# Editing a minibinder against a four helix bundle protein

The target is a four helix bundle protein from the Terrabacteria group.

Target sequence: MSDYRTLDVWQLSHATRLEIYRLTASYPSSEQFGLISQTRRAASSITSNVAEGAGRGSRREYGRFLSYAIGSANETEDHLLLARDLGYLQPDTWRSITERLERIRSMLIRLRSYLLSAPNDAYPTTGNG

Starting binder: SLPLFKTEEELNRAIKYQKKFNKRAFELMAEKGVSKEEAEDILDEFNEEYFKNGGKPFASDEEVEKAMKQFEAFLEKKLKERAQ

Structure prediction before any mutation:
Amino acid sequence: MSDYRTLDVWQLSHATRLEIYRLTASYPSSEQFGLISQTRRAASSITSNVAEGAGRGSRREYGRFLSYAIGSANETEDHLLLARDLGYLQPDTWRSITERLERIRSMLIRLRSYLLSAPNDAYPTTGNG
Amino acid sequence: SLPLFKTEEELNRAIKYQKKFNKRAFELMAEKGVSKEEAEDILDEFNEEYFKNGGKPFASDEEVEKAMKQFEAFLEKKLKERAQ
């Protein structure tokens, strides 16, 4: 049980989700079913897609769930940007949580690139040109 | 079954050595006249078989060299089959 829970990317995503729950708890109550709910759902989708992907039997399926996790990280960042611009998040707090999301996204992109078979353009093109 | 990298350092190492292997494999296939599209298919097939058979992510130059010997044999077999 829990081999995905030992992964750095999952642990960082989970810690980030916990912080998002803490931060969004101080948003105005009028946002309960808006920005609070939407941001928490997007952040949770990062961890759930990593967990789902880690359980798949093929590299393509794992990579597909990593793509979903990357999209959820982007959505979370978009919601946090709006929260900053509405004054719900202080700029320093927003920067700190956004830097974590950027690191998460980078790790997810690198893991997906490793899992996908498409070589990264290493085929020689100059010697035959 | 699939590689699960516990640490970011393990992932970065695996990416580094996979790139080294990929580069050498593509250079070999280009020398033998394999088109880029066919070369991508051959490498995908090799990687899929490698991990299905319990292969581990490459973590050193020594492992890349060992994998290149396996790939050379695999490629020779594939080219023979495709030439009919």
């Amino acid at each position: 049980m829990s081999d995905y829970r030992t992964l750095d990317v999952w642990q960082l995503s989970h810690a980030t989700r916990l912080e998002i729950y803490r931060l969004t708890a101080s948003y105005p109550s009028s946002e309960q079913f808006g920005l609070i709910s939407q941001t928490r759902r997007a952040a949770s989708s990062i961890t759930s897609n990593v967990a789902e992907g880690a359980g798949r039997g093929s590299r393509r399926e794992y990579g597909r769930f990593l793509s979903y996790a990357i999209g959820s990280a982007n959505e979370t960042e978009d919601h946090l940007l709006l929260a900053r611009d509405l004054g719900y998040l202080q700029p320093d707090t927003w920067r700190s949580i956004t830097e974590r999301l950027e690191r998460i996204r980078s790790m997810l992109i690198r893991l997906r690139s490793y899992l996908l078979s498409a070589p990264n353009d290493a085929y020689p093109t100059t010697g035959n040109g | 079954s699939l590689p699960l990298f516990k640490t970011e350092e393990e992932l970065n190492r695996a990416i580094k050595y996979q790139k080294k292997f990929n580069k050498r494999a593509f250079e070999l296939m280009a020398e033998k006249g394999v088109s880029k599209e066919e070369a991508e298919d051959i490498l995908d097939e090799f990687n899929e078989e490698y991990f299905k058979n319990g292969g581990k992510p490459f973590a050193s130059d020594e492992e890349v060299e060992k994998a290149m010997k396996q790939f050379e044999a695999f490629l020779e077999k594939k080219l023979k089959e495709r030439a009919q």

Every structure and outcome here is a prediction from modeled target–binder complexes, not a measurement.

## The binder's N-terminal loop and first two helices

What happens with F5L and T7I in the binder's N-terminal loop, plus A39D in helix 2? The variant comes out behind its parent, the starting design, in the prediction. Neither settles into a reliable position on the target, so contacts cannot explain the loss.

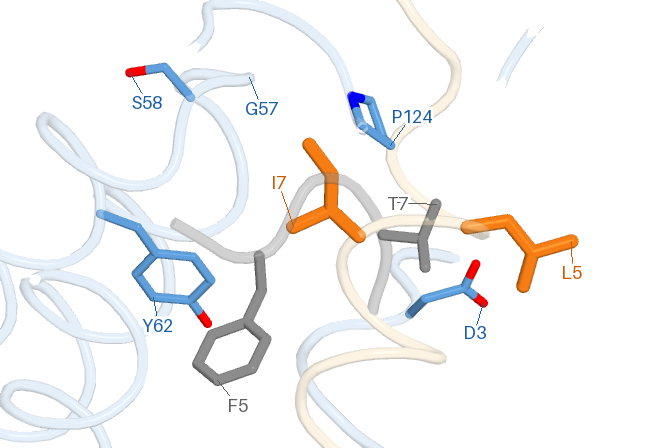
F5L and T7I near target G57, S58 and Y62, with the old binder laid onto the new pose, old side chains gray, new ones orange and target residues blue. Throughout, dashed lines are the polar contacts of just the one model drawn; only those that persist from model to model count as bonds in the text.

How about P3S in that loop, with I15P in helix 1? The predicted effect is negative. Placement remains uncertain, but proline lacks the backbone NH that a helix needs for hydrogen bonding, so I15P may disturb the binder's own fold.

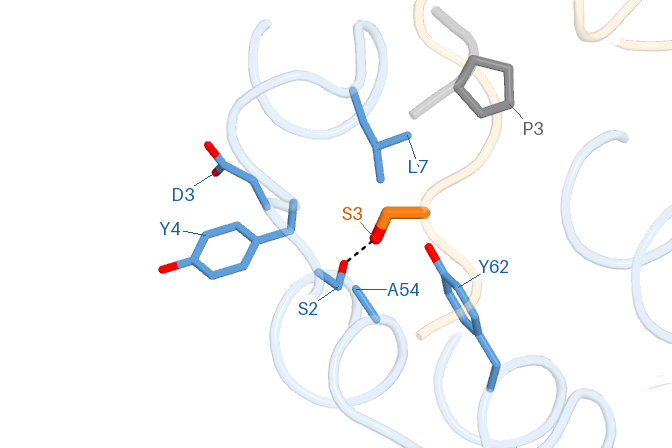
P3S near target Y4, L7 and Y62, with the old binder laid onto the new pose.

Do S35L, just before helix 2, and A39V and D44V, within it, make a difference? They are predicted to be tolerated, with no real gain. The added hydrophobic surface yields no dependable docking, and the parent stays.

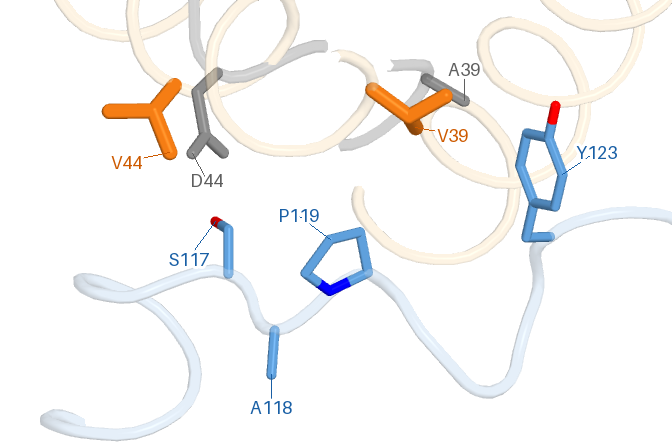
A39V and D44V beside target S117, A118, P119 and Y123.

What about F26K in helix 1 with K36E in helix 2? The variant comes out about level in the prediction. An aromatic ring goes and a charge reverses, but with no trustworthy pose, this says little about what either site needs.

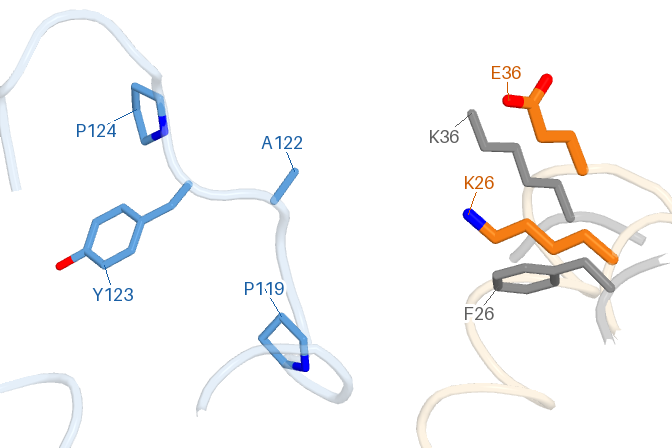
F26K and K36E beside target P119, Y123 and P124.

What do I15K and E27A do to helix 1? The predicted effect is neutral, and the binder's position is still unresolved. Lysine and alanine both suit helices, so the fold probably accommodates them.

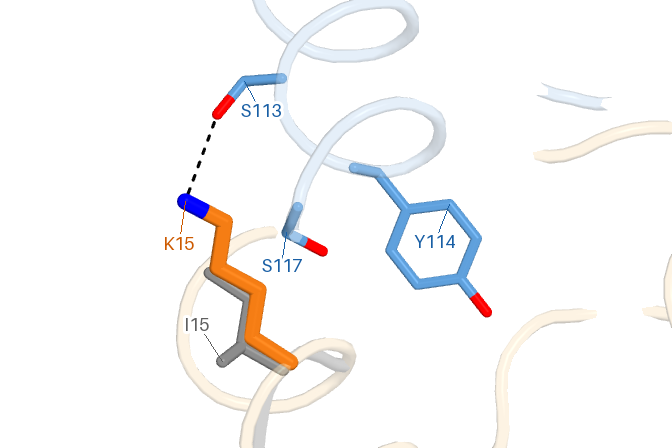
I15K near target S113, Y114 and S117, with the old binder laid onto the new pose.

And I15V, paired with N47E in helix 2? This too is predicted to be tolerated, again without clear docking. Variants with lysine or valine at 15 hold level while the one with proline falls behind, which fits a backbone problem, though each includes a second edit.

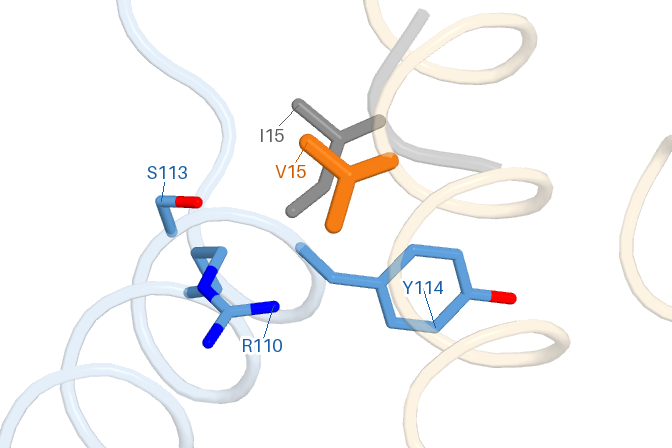
I15V beside target R110, S113 and Y114.

## The binder's loops and neighboring helices

Does L4E in the N-terminal loop, with K69F in helix 3, shift anything? The prediction barely moves. One site gains a charge and the other trades its charge for a ring, but no credible interface forms.

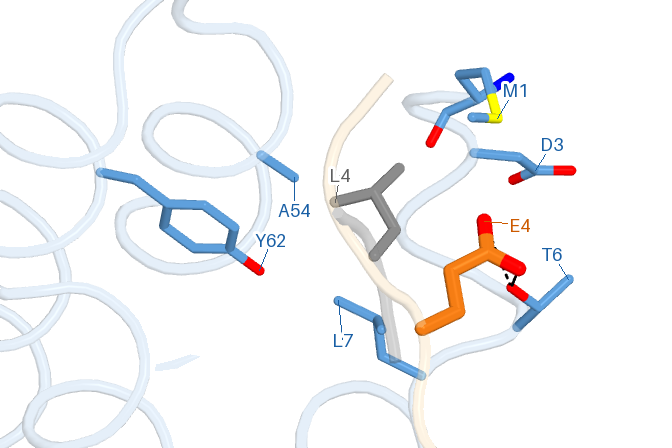
L4E among target T6, L7, A54 and Y62.

What follows from A14P in helix 1 and P57V in the loop after helix 2? The pair is predicted to be damaging. There are no reliable contacts to consult, but putting proline into a helix and removing one from a loop could each unsettle the binder's shape.

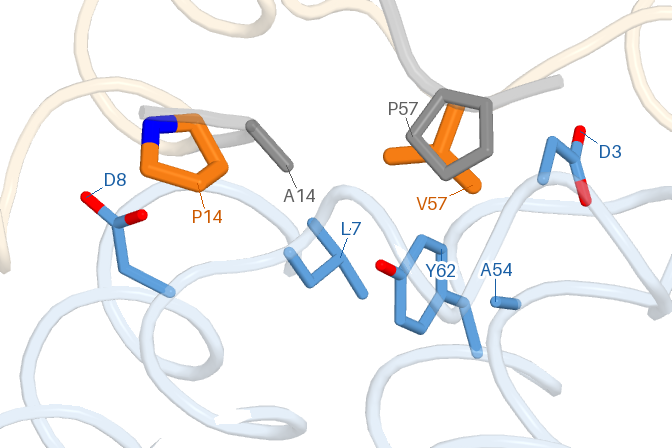
P57V and A14P with target L7, D8 and Y62, the old binder laid onto the new pose.

How do two leucines fare, K6L in the N-terminal loop and A30L in helix 1? The variant comes out even with the parent in the prediction. Extra hydrophobic surface again leaves the pose undecided.

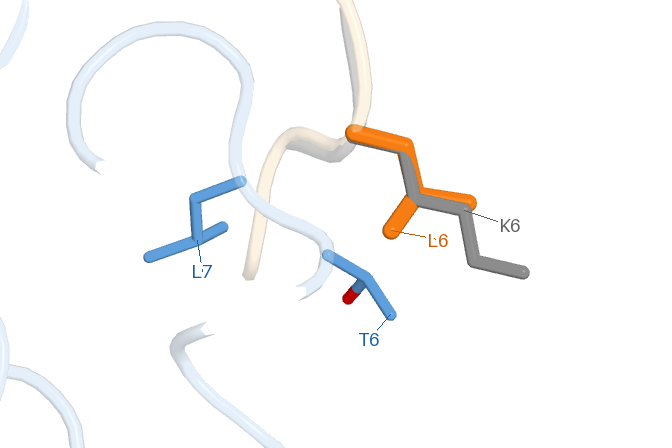
K6L beside target T6 and L7.

What if F5A in the loop joins L11E in helix 1 and K36V in helix 2? The variant falls behind in the prediction, so the starting design remains the parent. Placement is too doubtful to show why, although both variants that replace F5 have lost ground, hinting that its ring is useful.

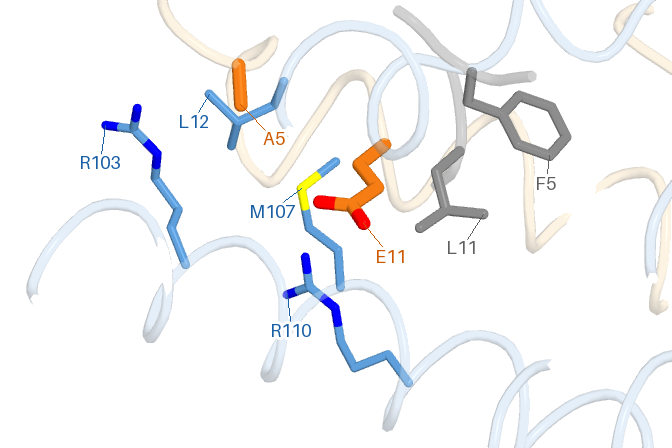
L11E and F5A near target R103, M107 and R110, with the old binder laid onto the new pose.

## Along the target's C-terminal tail

What do N22K and F26M, one turn apart on helix 1, bring? They are predicted to be advantageous, and this variant becomes the parent. Where the starting design has no dependable pose, the binder now takes a defined position.

Binder K22 just grazes target S117 and A118, while M26 makes no consistent contact. Lysine's length may help it reach the tail, but such sparse contacts do not account for the gain, and neither edit is tested alone.

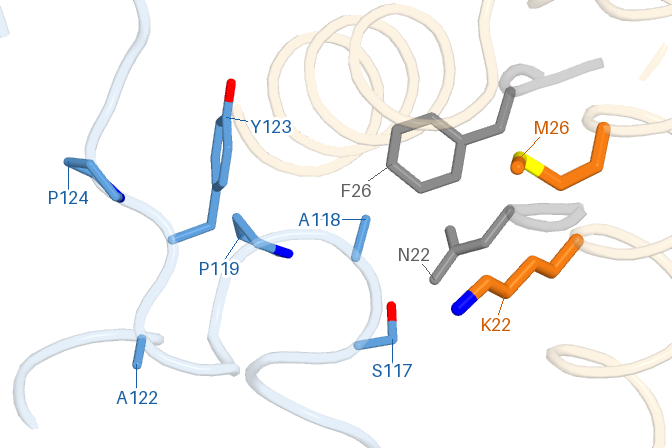
F26M and N22K beside target S117, A118, P119 and Y123.

## Around target D8 and R110

What happens with two charge reversals, K6E in the N-terminal loop and E8R in helix 1? The predicted effect is strongly negative, and the defined pose is lost.

In the parent, binder K6 makes a backbone-to-backbone hydrogen bond with target D8. Binder E8 also bonds to D8 through its backbone, while forming salt bridges with target R103 and R110 and resting against M107 and R110. Arginine at 8 would put a positive charge between two others, the likeliest source of trouble. Glutamate at 6 could keep the backbone bond, but may also be repelled by the acidic D8.

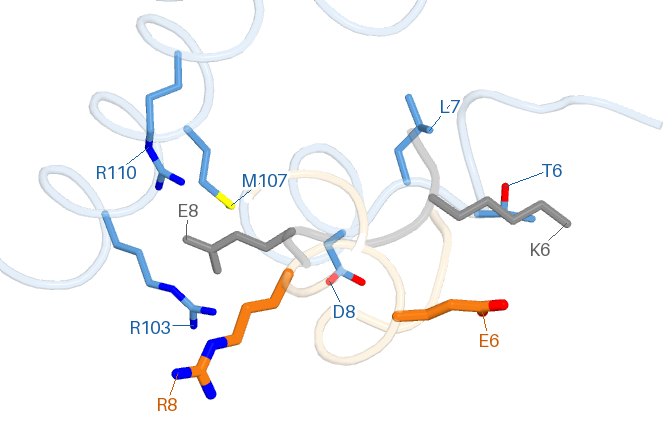
E8R and K6E near target D8, R103, M107 and R110, with the variant laid onto the earlier design's pose.

## Around target R59, Y62 and Y114

How do F51Y in helix 2 and P57R in the following loop fare? The variant comes out behind in the prediction and is set aside.

The parent's F51 lies against target R59 and Y114, and its P57 against Y114. After the edits, the binder has no reliable placement. Replacing a compact, rigid proline with a long, charged arginine may spoil the fit against Y114, though tyrosine's added hydroxyl could also contribute.

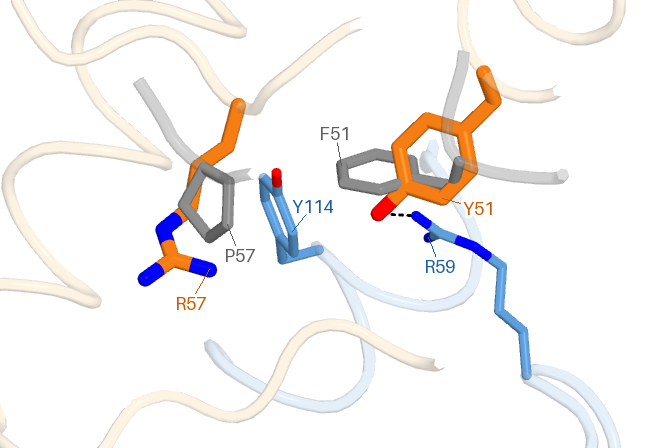
F51Y and P57R beside target R59 and Y114.

What about L4Q in the N-terminal loop, with D44E in helix 2? The predicted effect is positive, and both edits are carried forward.

Binder L4 simply nestles against target A54 and Y62. Q4 still rests on Y62, but its amide adds hydrogen bonds to that tyrosine and to the backbone of A54. At binder position 44, aspartate and glutamate both form a salt bridge with target R59. Elsewhere, binder E27 gains contact with target P124. The new hydrogen bonds are the most plausible source of the gain, although the edits are not separated.

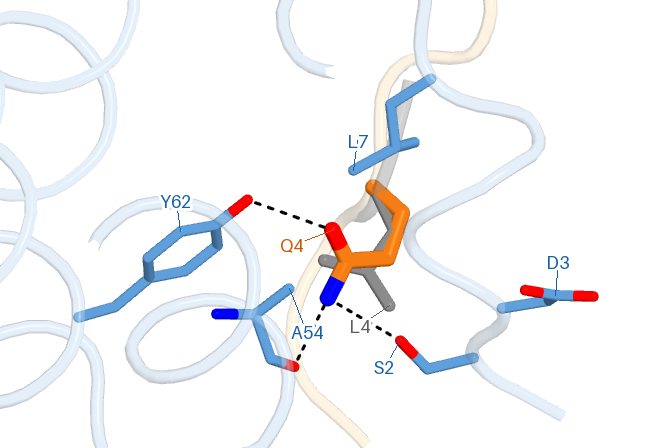
L4Q among target S2, L7, A54 and Y62.

What comes of L2I in the loop, M26F in helix 1 and F51D in helix 2? This variant comes out far ahead in the prediction and takes over as the parent.

Binder I2 keeps leucine's contacts with target G57, S58 and Y62 but gives up R59, which binder P3 now touches. Binder F51 only leans on R59, whereas D51 pairs with its charge, and E44 loses its own bridge to that arginine. The binder's Q4 also settles against target A54.

At the tail, binder M26 reaches only target Y123 in the parent. The restored F26 spans A118, P119 and Y123, as suits a broad ring against small residues and another aromatic. Binder K22 trades a hydrogen bond to the backbone of target S117 for one to that of L116, and stops packing against N120.

Both the new charge pair and the wider packing could help. Since the starting design also has F26, the ring alone is evidently not enough to fix a pose.

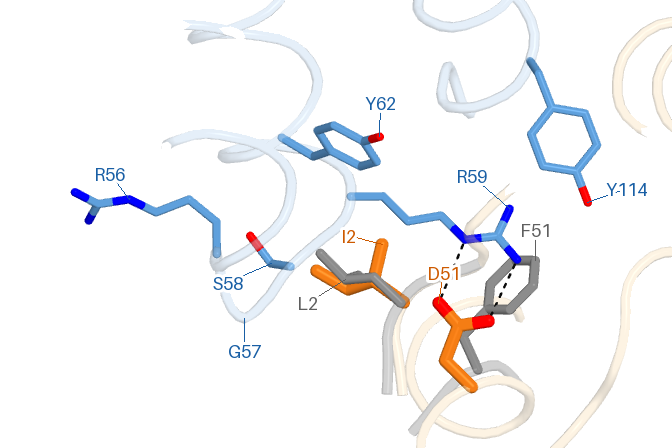
L2I and F51D with target G57, S58, R59, Y62 and Y114.

## Target R60 and the tail

What happens when E27L in helix 1 and E44Q in helix 2 remove two negative charges? The pair is predicted to be severely damaging, and the parent stays.

Binder L27 sits more fully on target P124 than E27, which only brushes it. But the parent's E44 now forms a salt bridge with target R60, and neutral Q44 hardly reaches that arginine. Binder K22 also loses hydrogen bonds to target N120 and the L116 backbone, and F26 loses A118. The missing charge pair and a looser hold on the tail probably outweigh the extra packing, though either edit could be responsible.

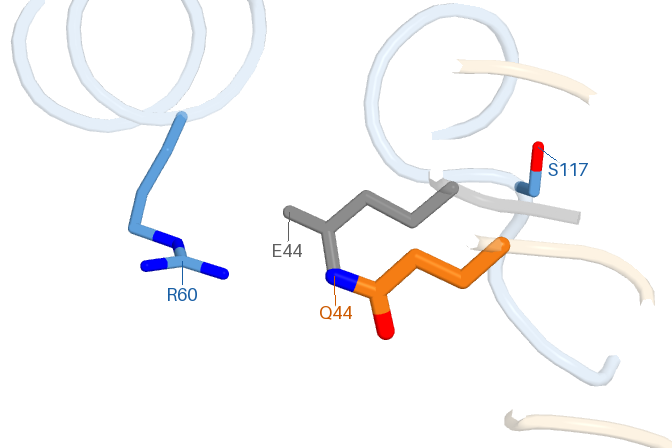
E44Q beside target R60 and S117.

## The whole interface

The best design overall carries L2I, L4Q, N22K, D44E and F51D, with position 26 back at phenylalanine. It comes out far ahead of the start in the prediction, with a confidently modeled interface.

Final binder: SIPQFKTEEELNRAIKYQKKFKKRAFELMAEKGVSKEEAEDILEEFNEEYDKNGGKPFASDEEVEKAMKQFEAFLEKKLKERAQ

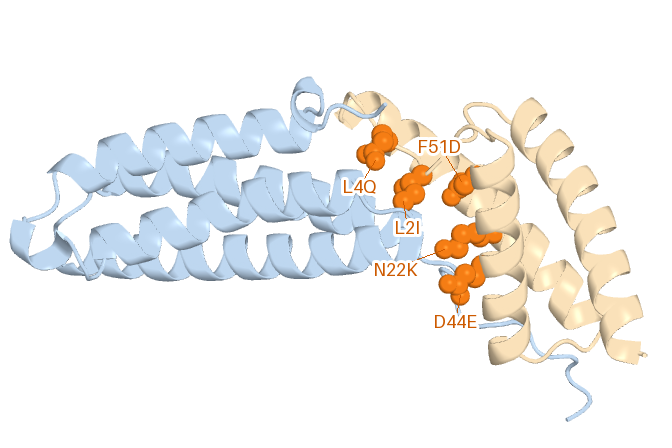
The final complex, with the target pale blue, the binder pale orange and side chains that differ from the start as orange spheres.

The predictions favor acidic side chains opposite the target's arginines: binder E8 at R103 and R110, D51 at R59, and E44 at R60. Near target Y62, they favor hydrophobic I2 alongside Q4, an amide that both packs and hydrogen bonds. Binder F5, L11, A14 and I15 supply nonpolar cover for the patch around target R110, L111 and Y114, although these contacts are not tested individually.

Along the tail, the favored combination is a long hydrogen bond donor, binder K22, reaching target N120 and the L116 and A118 backbones, with aromatic F26 against A118, P119 and Y123. Binder A30, K36 and A39 further enclose Y123.

The predictions argue against prolines inside helix 1, positive charge facing the target's arginines, and trading a salt bridge for a little more hydrophobic contact. Each caution is an inference from variants with several edits.